Side-chain changes in a minibinder against an Xre-like antitoxin protein

The target is an antitoxin Xre-like helix-turn-helix domain-containing protein from Gammaproteobacteria.

Target sequence: MNASLQTVEFTRDQCVAGLRTALRILDKWNASGEQACRILRISRSTYTRGRQGDAQWSVSLDMDQMHRISFVLNIHAALRTIFDNPENVYGFPGMENANAFFNGRTPLDVMAQGDFISLYETFRRVDALRGAQW

Starting binder sequence: NDDDEDEEEFFNNLVLPGKFLAHVVDYVKDNVNSDDEELDEKQVKKAVKEVKKNLKKIGISFDKSDEDGLIEFMLKDIEAIREWLRSQ

Structure prediction before any mutation:
Amino acid sequence: MNASLQTVEFTRDQCVAGLRTALRILDKWNASGEQACRILRISRSTYTRGRQGDAQWSVSLDMDQMHRISFVLNIHAALRTIFDNPENVYGFPGMENANAFFNGRTPLDVMAQGDFISLYETFRRVDALRGAQW
Amino acid sequence: NDDDEDEEEFFNNLVLPGKFLAHVVDYVKDNVNSDDEELDEKQVKKAVKEVKKNLKKIGISFDKSDEDGLIEFMLKDIEAIREWLRSQ
């Protein structure tokens, strides 16, 4: 057994399922492949294979990548609680936003800068719209 | 029906790491004054422990492996966090 007792490791099944879920969300946000790769810090090969749905494909992702996947899922979940209309749920990240943090950029463009703080800040701004619930 | 419950639980497990991390980053933002000090390993460990304690008060717990993973993540990216704190 080589599992670290100090660090949680995700199983390959968790990695594949998490990645595919995040990629479906990003696709519905209309993220480009380049944007998706920057947001999740994955290679182009991983992006392509993750979208193919091959039942025998597996992947191992590090904690940084899994936290980024988790942020995408959390942002999506928050948007679903804010908006009743799917067009707004999936459209919001692609809309220019006048909030001082976004400053006319789209949330998707901000997230695609590639640092995890951009994901965190985007999540907090979206979460604040629903009243910052846990 | 059993498959639906497993998939929902699995999804919920995937969202928790981001929520825990966001709370730790919140704590650091609120409690570390970049003008007076730089974020260090001691402060990261304190932040994770305090967040764990605060979340326990509302019925949310994370175990030692979650705690260690959060500390490791924060230390790996600590310079990016320091730079962000300076810009606040």
């Amino acid at each position: 057994m080589n599992a670290s007792l100090q660090t949680v490791e995700f199983t390959r099944d968790q990695c594949v399922a998490g990645l595919r879920t995040a990629l479906r969300i990003l696709d519905k946000w209309n993220a480009s492949g380049e944007q998706a790769c920057r947001i999740l810090r994955i290679s182009r090969s991983t992006y392509t294979r993750g979208r193919q749905g091959d039942a025998q494909w597996s992947v191992s992702l590090d904690m940084d990548q899994m936290h980024r996947i988790s942020f995408v899922l959390n942002i999506h979940a928050a948007l679903r609680t804010i908006f009743d209309n799917p067009e707004n749920v999936y459209g919001f990240p692609g809309m220019e936003n006048a909030n001082a943090f976004f400053n006319g950029r789209t949330p998707l463009d901000v997230m695609a800068q590639g640092d995890f703080i951009s994901l965190y800040e985007t999540f907090r701004r979206v979460d604040a719209l629903r009243g910052a619930q846990w | 029906n059993d498959d639906d419950e497993d998939e929902e639980e699995f999804f919920n497990n995937l969202v928790l790491p981001g929520k825990f991390l966001a709370h730790v980053v919140d704590y650091v933002k609120d409690n570390v004054n970049s003008d007076d000090e730089e974020l260090d390993e001691k402060q990261v460990k304190k932040a994770v422990k305090e967040v764990k304690k605060n979340l326990k008060k509302i019925g949310i717990s994370f175990d030692k492996s979650d705690e260690d993973g959060l500390i490791e993540f924060m230390l790996k990216d600590i310079e990016a966090i320091r730079e962000w704190l300076r810009s606040q």

All structures and effects described here come from computation, and none from experiment.

Under G18W, the predicted affinity of the binder moves downward. G18, in the binder's first helix, forms a backbone hydrogen bond with target S70. Tryptophan reaches target F10, L61, M66 and I69, among others, but the S70 bond is lost and the binder sits differently. Glycine probably allows a close approach that a large ring prevents. The starting design remains the template, the best design so far, on which each variant is built.

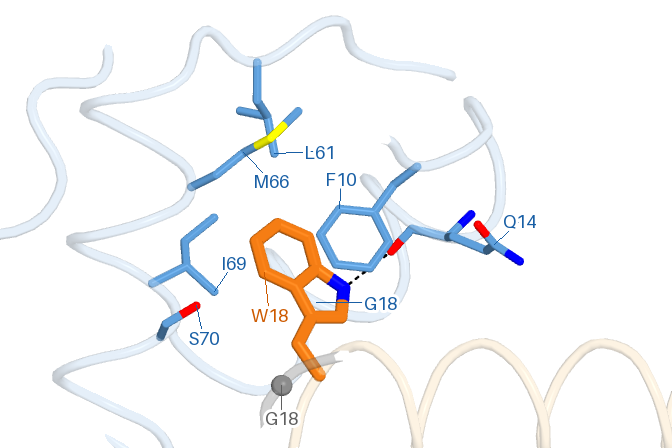
G18W near target F10, M66, I69 and S70, with the old binder laid onto the new pose, the old residue gray, the new one orange and target residues blue. These views use one predicted model apiece and draw its polar contacts as dashes; the discussion ignores those that don't recur across predictions.

I81E amounts to a large loss for predicted binding. In the binder's third helix, I81 rests against target F116, whereas the glutamate variant cannot be placed reliably on the target. A charge is probably costly against this aromatic surface.

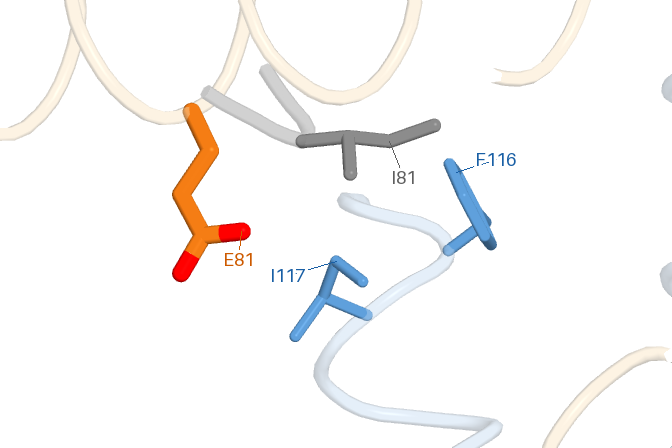
I81E laid onto the earlier design's pose, beside target F116 and I117.

When it comes to V15S, modelled binding gets much worse. The first-helix valine lies against target L73 and N74 while its backbone hydrogen-bonds to S70 and N74. With serine, no dependable arrangement emerges, which suggests that these backbone bonds need nonpolar packing beside them.

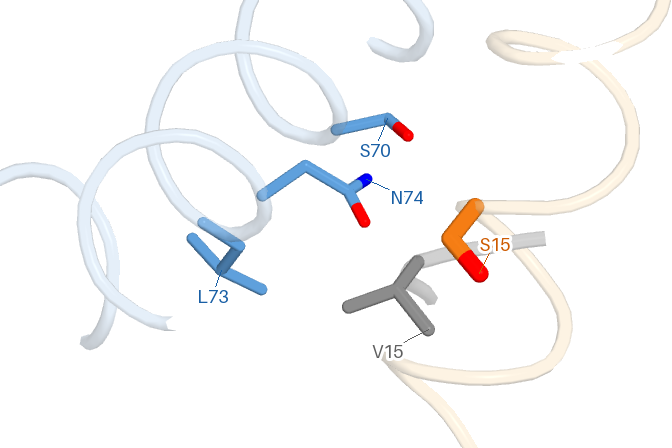
V15S with target S70, L73 and N74.

With L21Q included, the binder is expected to track the template closely. Leucine in the first helix contacts target H67 and F71; glutamine hydrogen-bonds to H67 and lies against F71 and F116. Elsewhere, binder F20 and I60 leave target W134, and binder F73 leaves H67. Gains and losses may cancel, and leucine stays.

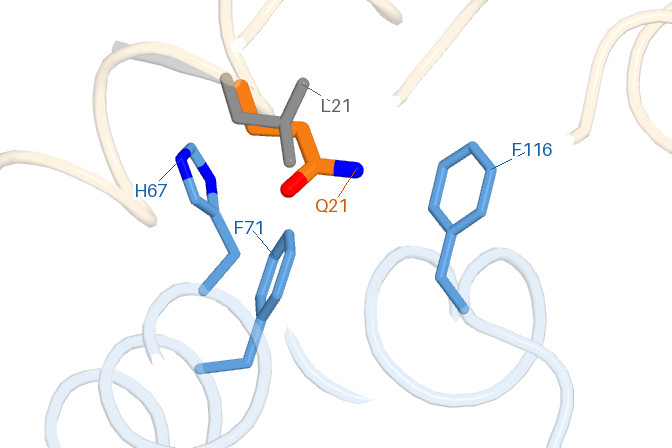
L21Q with target H67, F71 and F116.

Under V15M, computed affinity moves upward. Methionine preserves the backbone bonds to target S70 and N74 and the packing against L73 and N74, and it extends to A77. The longer nonpolar chain seems to cover this target helix better, even though binder F11 loses target L73. Binder K19 also draws away from target W134 and the similarly charged R130. V15M enters the template.

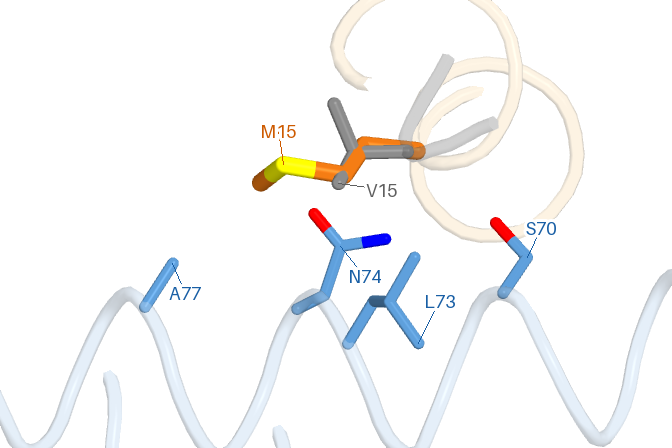
V15M with target S70, L73, N74 and A77.

A22V counts as a loss for predicted binding. The first-helix alanine fits against target Y120 and F123. Valine adds target F71, but binder K19 loses its contact with target N74. The branched side chain may be too bulky among these rings, so alanine is retained.

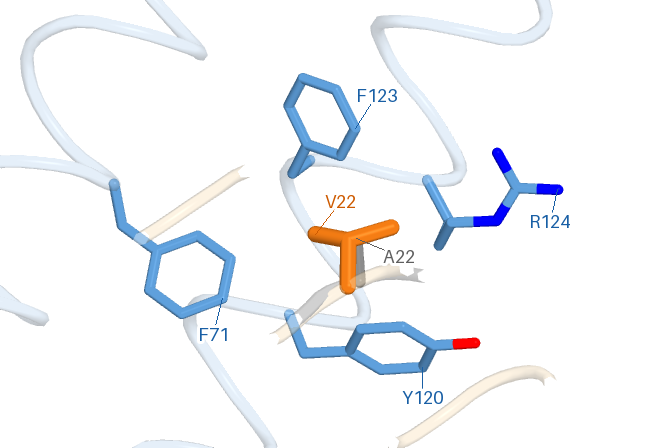
A22V with target F71, Y120, F123 and R124.

In the case of F11N, modelled binding gets worse. The first-helix phenylalanine leans on target T21, while asparagine finds no lasting partner. The binder shifts, separating its F10 from target Q14 and its M15 from target A77. The ring apparently helps to seat the whole helix.

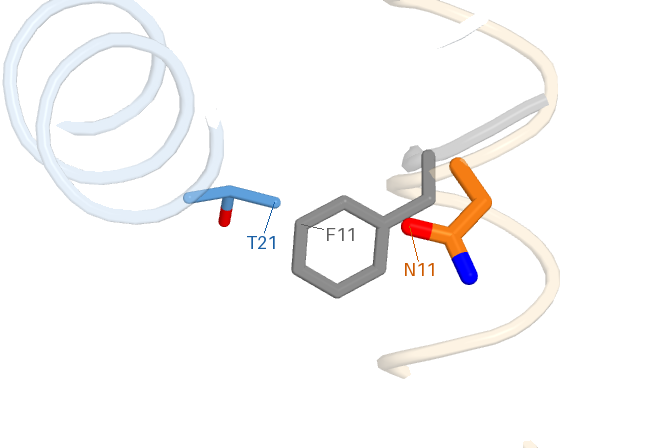
F11N with target T21.

Carrying M15T, the binder is predicted to fall far short of the template. Threonine keeps the backbone bonds to target S70 and N74 and still meets L73 and N74, but it misses A77. The pose shifts, and binder F11 regains target L73. Valine also lacked the A77 contact, so polarity probably adds to the cost, in agreement with the serine variant. Methionine stays.

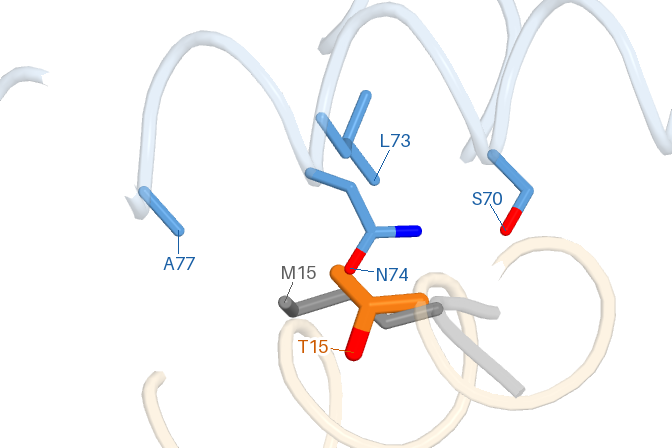
M15T with target S70, L73, N74 and A77.

Under F73T, predicted affinity moves sharply upward. The third-helix phenylalanine touches target D64, H67 and F116. Threonine keeps those neighbors and adds hydrogen bonds to H67 and the backbone of D64. Binder V25 now reaches target I117 and binder L70 reaches H67, although binder E72 comes near the like charge of target D62. A small hydroxyl-bearing residue appears to suit this partly polar site better than a ring. F73T joins V15M in the template.

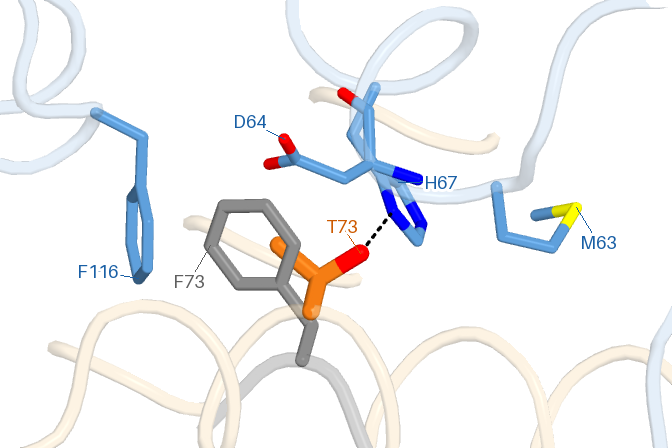
F73T with target M63, D64, H67 and F116.

E72D is a non-event for computed binding. Shortening this third-helix acid takes it away from target D62 and leaves it without a regular partner, while binder F10 loses target Q14. Any repulsion relieved was probably minor, and the change is not kept.

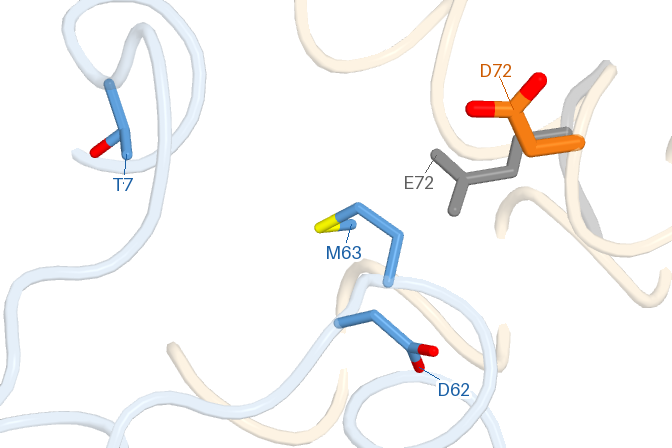
E72D with target T7, D62 and M63.

As for K19R + D66L, predicted binding stays where it was. In the first helix, arginine hydrogen-bonds to target N74, which lysine only touched. In the third, leucine meets target V8, where aspartate had no consistent contact. Binder K76 also moves away from target R41. These seemingly favorable contacts do not explain the flat result, and neither change is carried forward.

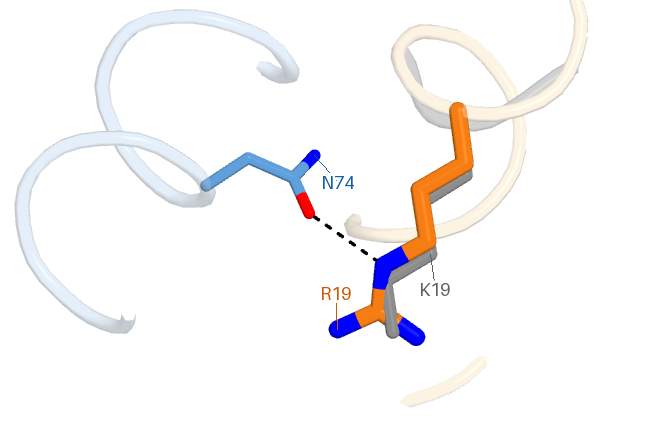
K19R with target N74.

With D77N + A80N included, the binder is expected to outbind the template. In the third helix, D77 forms salt bridges with target R41 and R68 and a hydrogen bond to the F116 backbone, but lies near the negative D64. N77 gives up those bonds, hydrogen-bonds to D64 and stays against F116. Binder A80 only grazes target D115, whereas N80 hydrogen-bonds to it and to the backbone of F116 and I117.

Around them, binder T73 gains a bond to the backbone of target M63 and binder F11 returns to target L73, while the contacts of binder V25 with I117 and binder L70 with H67 lapse. Neutral amides plausibly suit this acid-flanked surface, though neither change can be credited alone. Both enter the template.

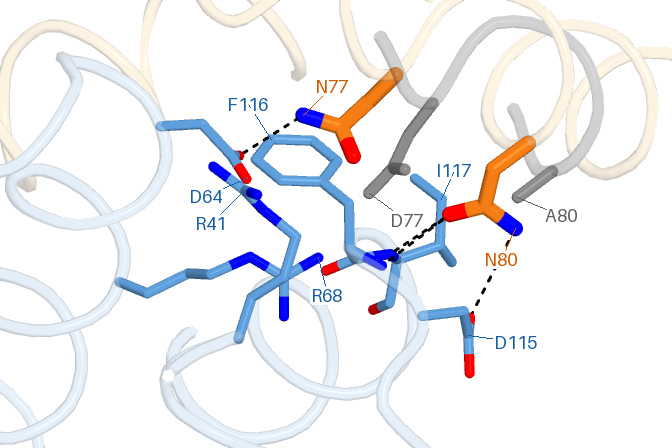
D77N + A80N with target R41, D64, R68, D115, F116 and I117.

Under D66V, computed affinity does not move. Neither aspartate nor valine holds a target contact from this third-helix position. Binder F11 slips off target L73 at no evident cost, and the template is unchanged.

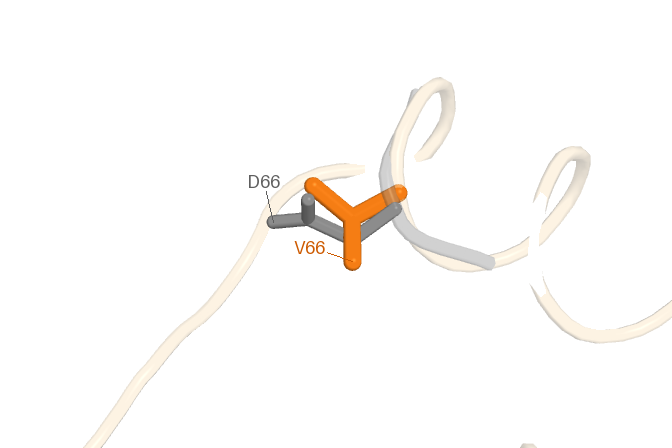
D66V, with no target residue close enough to be drawn.

F20I makes no real difference to predicted binding. In the present template this first-helix phenylalanine has no persistent target partner, and isoleucine finds none either. The contact of binder F11 with target L73 again proves dispensable. The change is not kept.

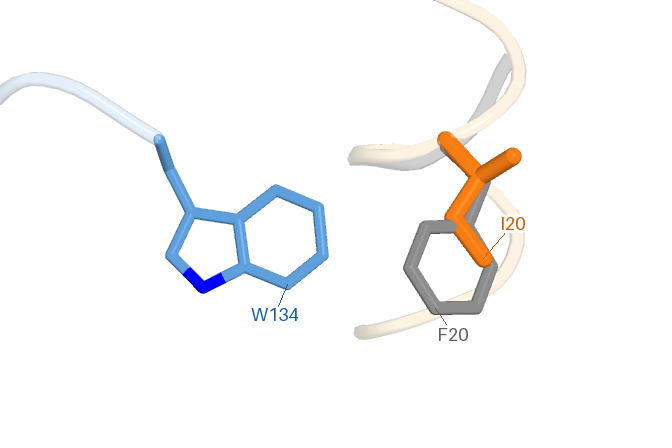
F20I with target W134.

When it comes to I81Q, modelled binding gets much worse. Isoleucine lies against target F116 and I117. Glutamine keeps I117 and hydrogen-bonds to target D115, but leaves F116. The binder shifts, so that its L21 also loses F116 and its E72 loses target M63. New contacts, including a salt bridge from binder K29 to target E121, do not compensate. Taken with I81E, this suggests that even an uncharged polar group is unwelcome here.

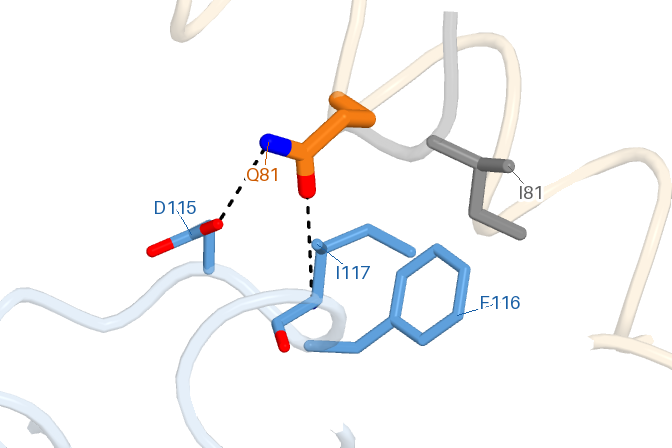
I81Q near target D115, F116 and I117, with the old binder laid onto the new pose.

Carrying V25M, the binder is predicted to keep level with the template. Methionine meets target F116 and Y120 from the first helix just as valine does, while binder I81 loses target I117. The extra length finds no new partner, and valine stays.

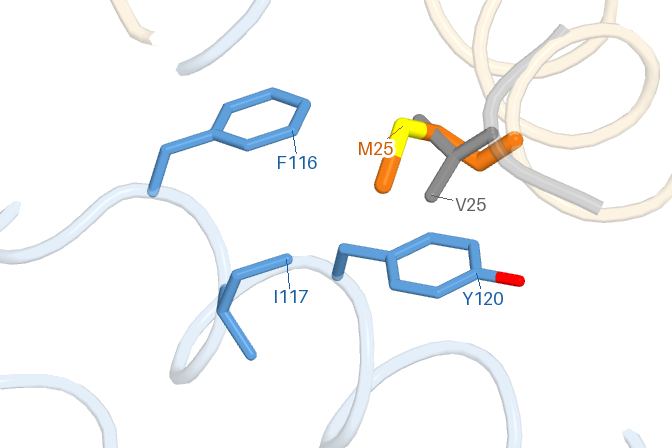
V25M with target F116, I117 and Y120.

Under K76A, predicted affinity holds steady. The third-helix lysine makes a salt bridge with target D62 and lies along D64 and R41, close to the positive charge of the latter. Alanine merely brushes D64. Attraction and repulsion are probably removed together, and the change is not adopted.

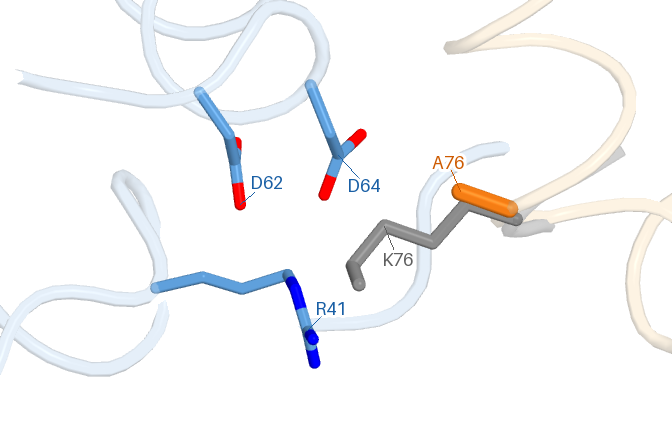
K76A with target R41, D62 and D64.

The best design overall is V15M + F73T + D77N + A80N. It is predicted to bind far better than the starting design, and its interface is modelled with confidence.

Final binder sequence: NDDDEDEEEFFNNLMLPGKFLAHVVDYVKDNVNSDDEELDEKQVKKAVKEVKKNLKKIGISFDKSDEDGLIETMLKNIENIREWLRSQ

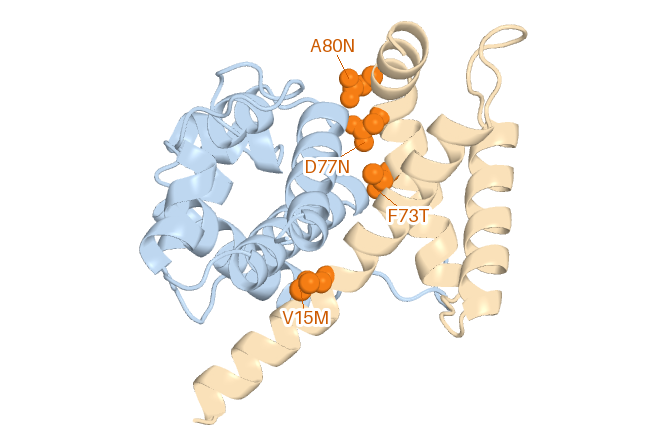
The whole final complex, with the target pale blue, the binder pale orange and the side chains of V15M + F73T + D77N + A80N as orange spheres.

Along the binder's first helix, the predictions favor close backbone contact with target S70 and N74, supported by nonpolar side chains. This means phenylalanine at binder position 11 against target T21, methionine at 15 reaching target L73 and A77, and small residues at 18 and 22. Binder position 21 tolerates glutamine and position 25 tolerates methionine.

Along the third helix, they favor neutral hydrogen-bonding residues: threonine at 73 facing target D64 and H67, and the asparagine pair at 77 and 80 facing target D64 and the stretch from D115 to I117. Beside them, position 81 does best as a nonpolar isoleucine against target F116. Binder D26 pairs with target R124, and binder W84 covers target I117, Y120 and E121, but neither is varied here.

The predictions argue against added bulk at binder positions 18 and 22, polar side chains at 11, 15 and 81, and phenylalanine at 73. The changes tried at 19, 20, 66, 72 and 76 offer little either way.